Designing a Nanobody Against a Thioredoxin

Target, thioredoxin from an unclassified Coraliomargarita: MKNIHHIQSASELDTIIQHSTQPVVVDYWAPWCGPCKALNPILESAADELGDEAIIAKVNIDEHPQLARKNDVGSIPTLFYFNKGRIRHRSTGITDRSGIVTRVRSYATASEPQAV

Starting nanobody, numbered sequentially along the chain: QVQLQESGGGLVQAGGSLRLSCAASGSISSISLMGWYRQAPGKQRELLASITSSGKPIYADSVKDRFTISRDNAKNTVYLQINSLKPEDTAVYYCNSRGLGPRGRLIDYWGQGTQVTVSS

Folding the sequences together gives this model.
Amino acid sequence: MKNIHHIQSASELDTIIQHSTQPVVVDYWAPWCGPCKALNPILESAADELGDEAIIAKVNIDEHPQLARKNDVGSIPTLFYFNKGRIRHRSTGITDRSGIVTRVRSYATASEPQAV
Amino acid sequence: QVQLQESGGGLVQAGGSLRLSCAASGSISSISLMGWYRQAPGKQRELLASITSSGKPIYADSVKDRFTISRDNAKNTVYLQINSLKPEDTAVYYCNSRGLGPRGRLIDYWGQGTQVTVSS
Repeated sequence: MKNIHHIQSASELDTIIQHSTQPVVVDYWAPWCGPCKALNPILESAADELGDEAIIAKVNIDEHPQLARKNDVGSIPTLFYFNKGRIRHRSTGITDRSGIVTRVRSYATASEPQAV
Repeated sequence: QVQLQESGGGLVQAGGSLRLSCAASGSISSISLMGWYRQAPGKQRELLASITSSGKPIYADSVKDRFTISRDNAKNTVYLQINSLKPEDTAVYYCNSRGLGPRGRLIDYWGQGTQVTVSS
């Protein structure tokens, strides 16, 4: 099973973003969106490569129309990259697997606090 | 362009029922989400229900036991059955659909609305 979460509520998404120890990639999509459907296999391939290095959260805007509006999603597909609850990058449109993986790994290497 | 036409509103006594209809026409080939909103005077427009292209209904908590959304894809029409109506359900009811514009921009389409008035 890939580390892909199909979001069922706004609170589930917030919990994942705020409390995950690894980067979170949030995909806003819709089933009637051709480019979103083209992104799906790319995103699954990235998730397979990343394994536990990242959490992928998919938000179907048909099922969560107000969540997309709350986060200023005006275009789809849109990917948000979070690390430790902070947004690091946002992109719209199709990207390839290596672009996703490289960004996730770049954000994951942000220095951890050293033990005092 | 997508055009939405609501019908089925009117005056109804408390406890009654209405069935609202929304017919979609125009450039509808890529539209899969349709929904119903309402707006009472002086209040914000609120989502009541939506239905996905696969037929999955989604309801606001305030209406989920009283309202039923359905769609007929052959007619490009979505319906809202509204039961056990209360005076506080009085509002203009709007049909909504979402389309995809240039570069993946989300575009909302709205009907002109149909008035529902619930008397005590």

All structures and outcomes here are computed predictions, unconfirmed by experiment.

Step 1. The binder's Thr52, in CDR2, packed against the target's Asp62. For the swap Thr52 to Lys, the prediction was weaker binding than the starting sequence's. The variant could not be placed reliably on the target. Lysine could in principle pair with aspartate, but it may have been too long for this spot.

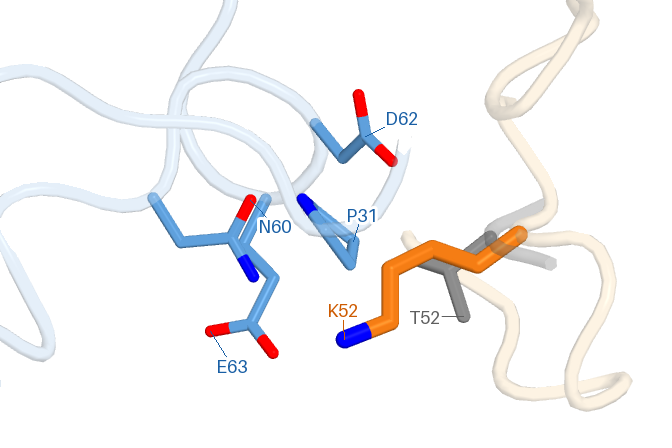
Thr52 to Lys near target Pro31, Asn60, Asp62 and Glu63, with the variant laid onto the earlier pose (old side chain gray, new orange, target blue). Dashes in these pictures mark polar contacts in a single prediction; a bond that most other predictions lack is treated as absent in the text.

Step 2. The same threonine, resting on the target's Asp62, was swapped from Thr52 to Arg. Owing to this change, the modelled complex weakened. Again no dependable pose emerged, suggesting that a complementary charge could not make up for a poor fit.

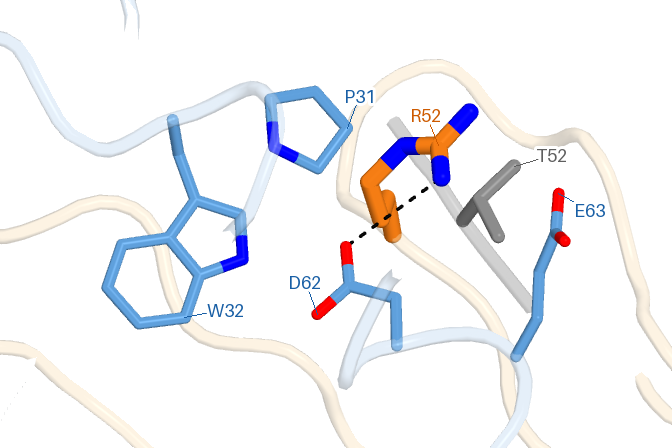
Thr52 to Arg, with target Pro31, Trp32, Asp62 and Glu63.

Step 3. In CDR1, the binder's Leu33 packed against the target's Asp62. When Leu33 to Thr was introduced, predicted binding tightened. Threonine hydrogen-bonded to the target's Trp32 and Asp62, while the binder's Ser53 gained hydrogen bonds to Asp62, including through its backbone. A small hydroxyl-bearing residue probably suited the carboxylate better than a hydrocarbon did. This variant became the parent sequence, the best so far and the basis for further swaps.

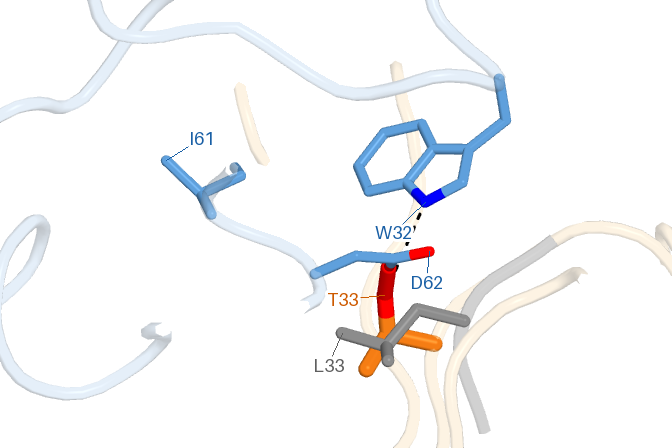
Leu33 to Thr, with target Trp32, Ile61 and Asp62.

Step 4. The binder's Ser50, in CDR2, only grazed the target's Pro65. Against the parent sequence, the Ser50 to Arg variant lost on predicted affinity. Arginine made no better contact, and the binder lost both Ile58's packing on target Glu63 and Asp108's salt bridge to target Arg69. The larger side chain may have nudged the partners out of register.

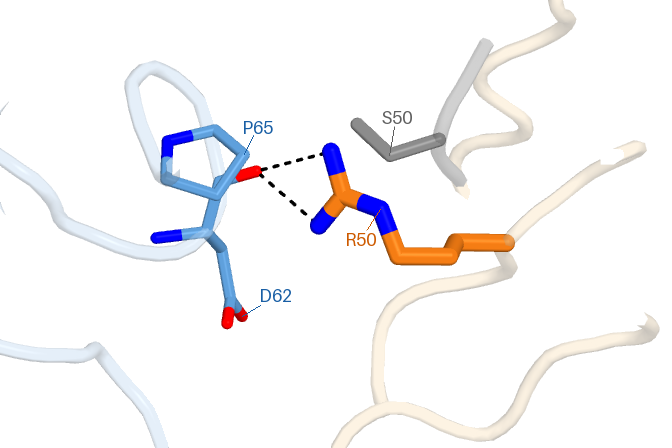
Ser50 to Arg, with target Asp62 and Pro65.

Step 5. The binder's Thr52 now packed against the target's Asp62 and Glu63. For Thr52 to Trp, binding was expected to be weaker than the parent sequence's. The ring lay against target Pro31 and Trp32 instead, and binder Ile58 met Asp62. The binder lost Ser53's hydrogen bonds to Asp62 and Lys56's salt bridge to Glu63, so the added bulk seemingly displaced useful polar contacts.

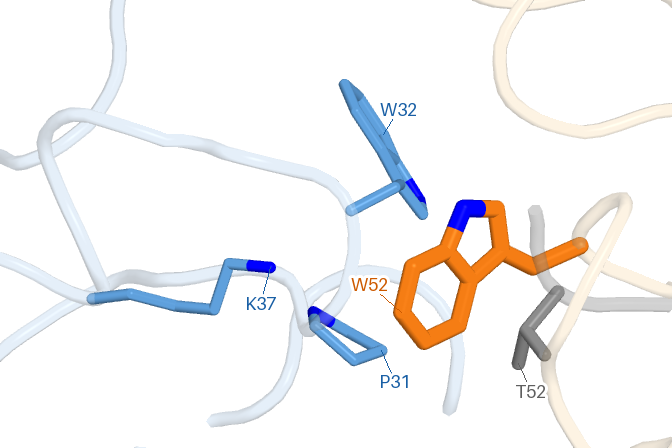
Thr52 to Trp near target Pro31, Trp32 and Lys37, with the old binder laid onto the new pose.

Step 6. The binder's Thr33 hydrogen-bonded to the target's Trp32 and Asp62. The swap Thr33 to Lys drew a prediction of weakened binding. Lysine packed on Asp62 without forming a salt bridge, and the binder's Thr52 and Ser53 lost their contacts with that aspartate. Like the original leucine, it was probably too large to let CDR2 settle in.

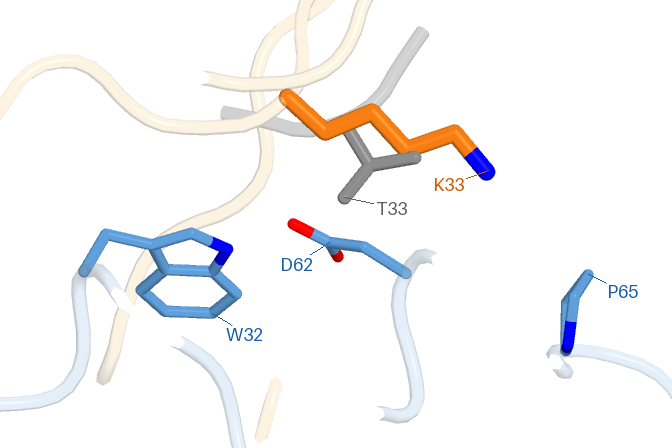
Thr33 to Lys, with target Trp32, Asp62 and Pro65.

Step 7. In CDR3, the binder's Arg105 merely brushed the target's Gly74 and Ser75. With Arg105 to Gly, the modelled complex weakened greatly. Glycine brushed the same residues, so the contacts did not explain the loss. It may have loosened the backbone between binder Gly104 and Leu106, which hydrogen-bonded to the target's main chain at Ile76 and Gly74, respectively.

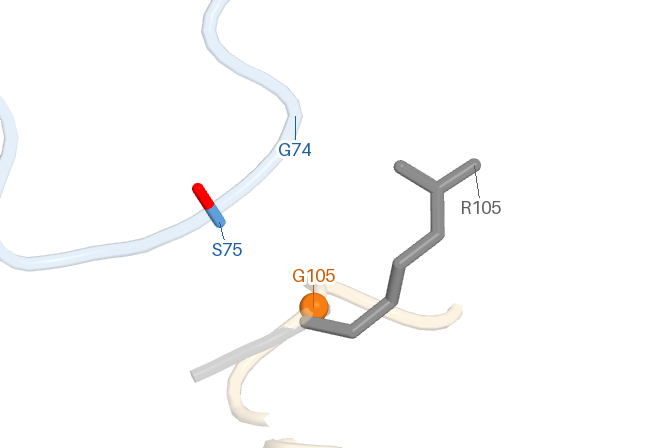
Arg105 to Gly, with target Gly74 and Ser75.

Step 8. The binder's Thr52 still lay against the target's Asp62 and Glu63. Introducing Thr52 to Met gave looser predicted binding. Methionine packed only on Asp62, and binder Ser53 lost its hydrogen bonds there. Charged, aromatic and flexible nonpolar replacements had all fared worse, pointing to size as the likely problem.

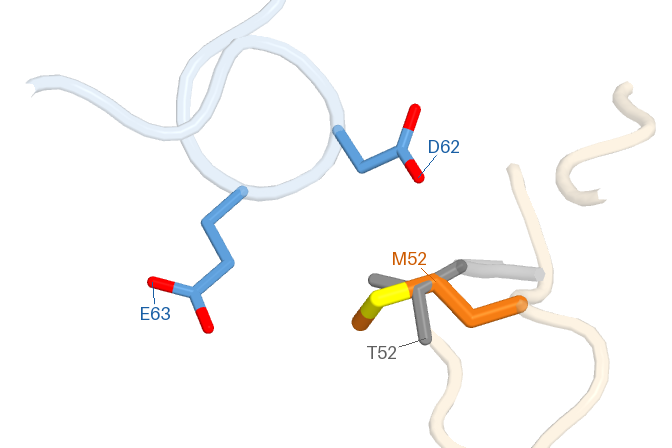
Thr52 to Met, with target Asp62 and Glu63.

Step 9. The binder's Arg98, in CDR3, packed against the target's Arg69 despite their shared positive charge. Against the parent sequence, the Arg98 to Gly variant lost heavily on predicted affinity. It yielded no trustworthy pose. Any relief from repulsion was apparently outweighed by lost packing or a more flexible loop.

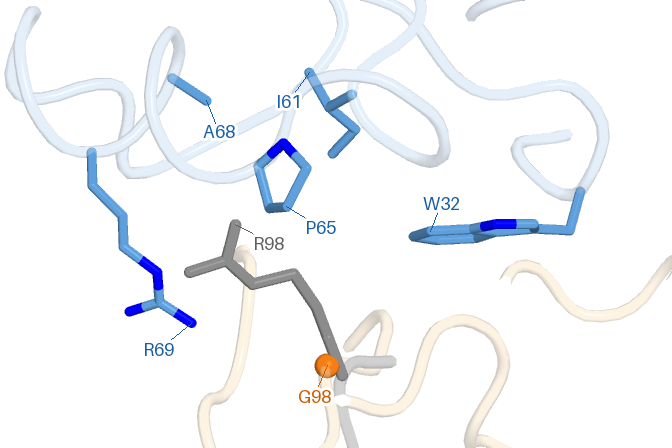
Arg98 to Gly, with target Trp32, Ile61, Pro65, Ala68 and Arg69.

Step 10. The binder's Asp108, in CDR3, formed a salt bridge with the target's Arg69. For Asp108 to Glu, the expectation was weaker binding than the parent sequence's. The bridge survived, leaving no obvious explanation in the contacts. Perhaps the extra methylene made the pairing less well ordered.

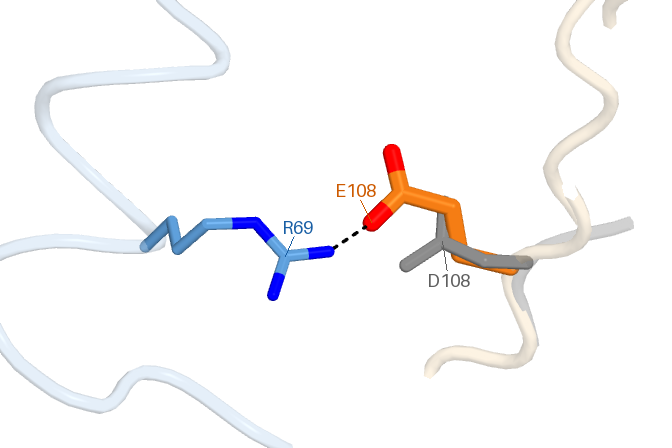
Asp108 to Glu, with target Arg69.

Step 11. The binder's Arg98, lying against the target's Arg69, was swapped from Arg98 to Lys. Binding was predicted to weaken. Lysine packed on target Trp32, while binder Ser53 lost its hydrogen bonds to target Asp62 and binder Lys56 its salt bridge to Glu63. Charge alone did not seem to replace arginine's longer reach and flat guanidinium group.

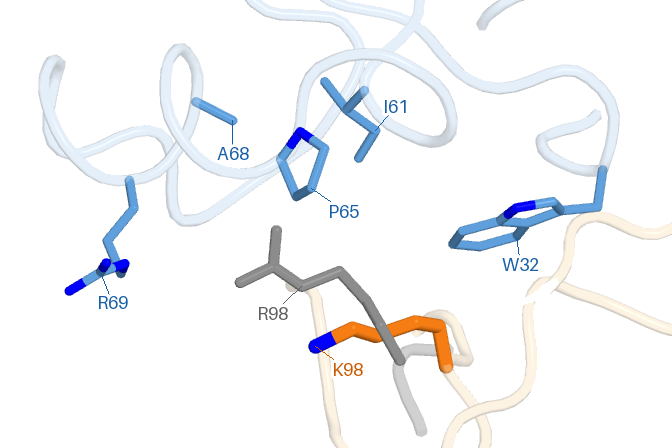
Arg98 to Lys, with target Trp32, Ile61, Pro65, Ala68 and Arg69.

Step 12. In CDR1, the binder's Ser32 by now made only glancing contact with the target's Trp32. Owing to the swap Ser32 to Asn, the modelled complex strengthened. Asparagine's contact was just as light, so the structure offered no clear reason for the gain. The swap joined Thr33 in the parent sequence.

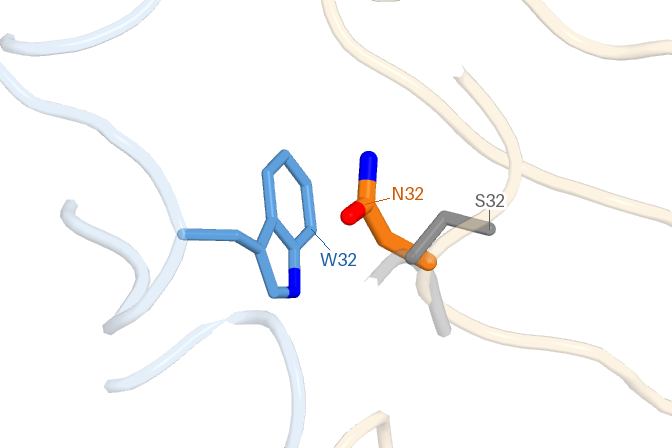
Ser32 to Asn, with target Trp32.

Step 13. The binder's Gly99, in CDR3, skimmed the target's Trp32. Once Gly99 to Ser was introduced, predicted binding was tighter. Serine had no consistent target contact, and the binder lost Thr33's hydrogen bond to target Asp62 and Arg98's packing on target Arg69. The contacts did not account for the gain, though replacing glycine may have steadied the loop. Ser99 was carried forward.

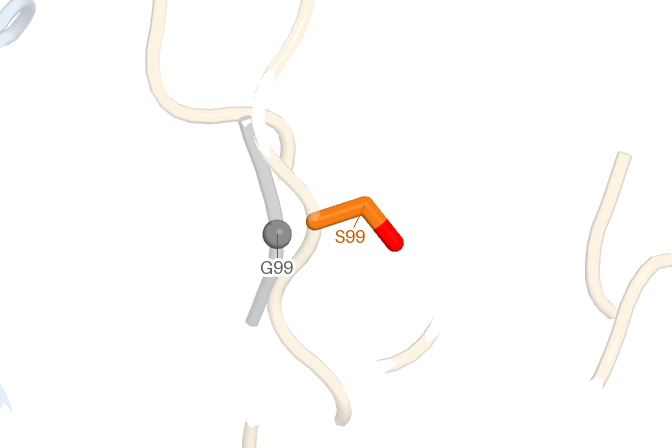
Gly99 to Ser, with no target residue close enough to be drawn.

Step 14. The binder's Gly104, in CDR3, shared a backbone hydrogen bond with the target's Ile76. Against the parent sequence, the Gly104 to Arg variant lost by a wide margin on predicted affinity. Yet arginine kept that bond and packed on target Pro35, Ile76 and Gly93, and binder Thr33 regained its bond to target Asp62. The added contacts may have come with strain, since glycine tolerates backbone angles and tight spaces that other residues do not.

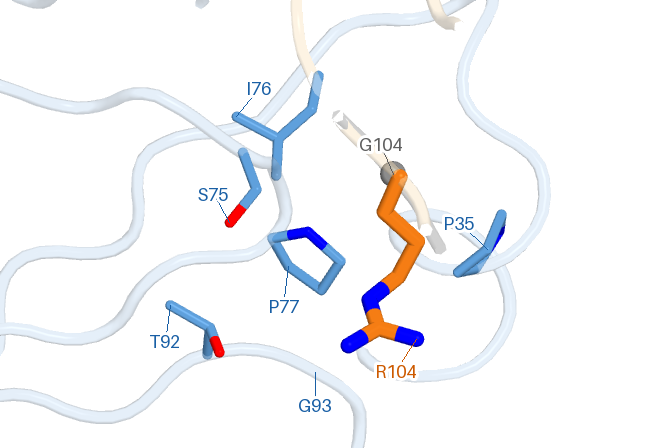
Gly104 to Arg, with target Pro35, Ser75, Ile76, Pro77, Thr92 and Gly93.

Step 15. The binder's Arg98 now packed on the target's Trp32 and remained near Arg69. For Arg98 to Phe, binding was expected to be weaker than the parent sequence's. The ring packed on target Ile61, Pro65, Ala68 and Arg69, and binder Thr33, Lys56 and Leu106 gained contacts with target Asp62, Glu63 and Val73, respectively. These gains left the result unexplained, but as with glycine and lysine, something particular to arginine seemed to be missing.

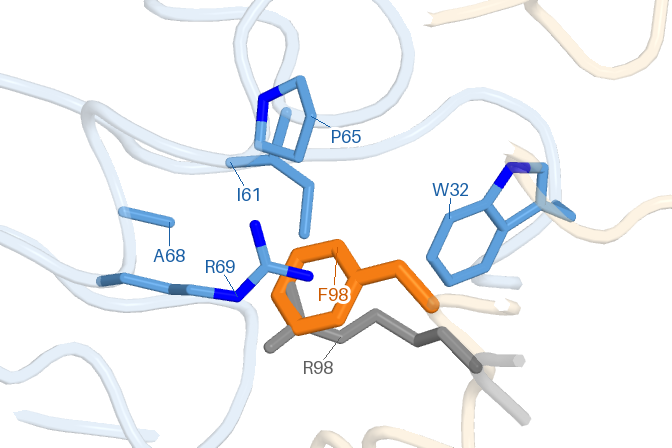
Arg98 to Phe, with target Trp32, Ile61, Pro65, Ala68 and Arg69.

Step 16. The binder's Ser54, in CDR2, lightly touched the target's Asp62. For Ser54 to Lys, the prediction was improved binding. Lysine only grazed target Pro31 and Asp62 and formed no salt bridge. Longer-range attraction to the acidic Asp62 and Glu63 may have helped, and the swap was kept.

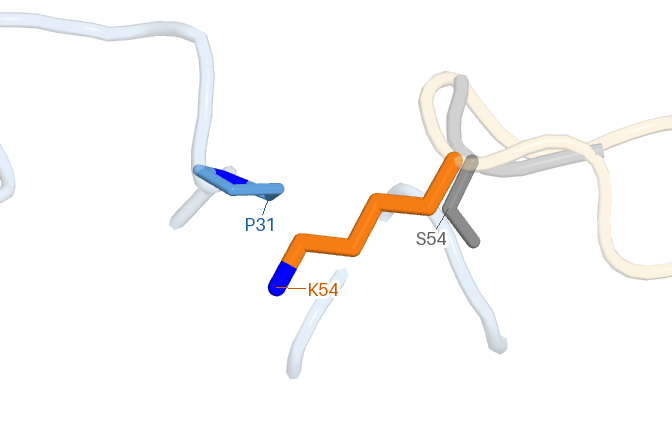
Ser54 to Lys, with target Pro31.

The best design combined Leu33 to Thr, Ser32 to Asn, Gly99 to Ser and Ser54 to Lys. It was predicted to bind far better than the starting nanobody, through a confidently modelled interface.

Final sequence: QVQLQESGGGLVQAGGSLRLSCAASGSISSINTMGWYRQAPGKQRELLASITSKGKPIYADSVKDRFTISRDNAKNTVYLQINSLKPEDTAVYYCNSRSLGPRGRLIDYWGQGTQVTVSS

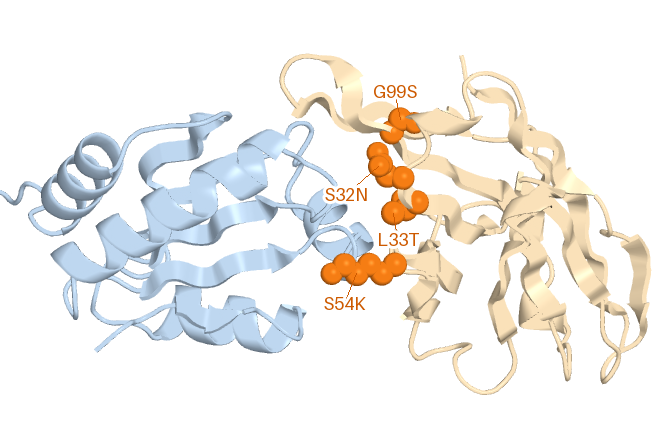
The whole final complex, target pale blue and binder pale orange, with side chains that differ from the start as orange spheres.

Against this target, the predictions favored nonpolar packing around Trp32, supplied by binder Leu100 and Leu106, which also reached target Ile76. Binder Asn32, Thr33 and Arg98 lay against the same tryptophan. Binder Gly104 and Leu106 paired with the target's backbone at Ile76 and Gly74, and the model preferred glycine to arginine at 104 but arginine to glycine at 105.

Around the target's Asp62 and Glu63, the predictions favored small polar binder residues: threonine at 33 and 52, and a hydrogen-bonding Ser53. Positive charge was welcome at the peripheral position 54. On the target's helix, Arg69 was met by binder Asp108, preferred to glutamate, and by hydrogen bonds from Tyr37 and Asn96, while binder Leu47 packed on Gln66. Binder Arg98 outperformed every replacement tried, despite the like charge nearby. The predictions argued against bulky side chains at binder positions 33, 50, 52 and 104, and against glycine at 98 or 105.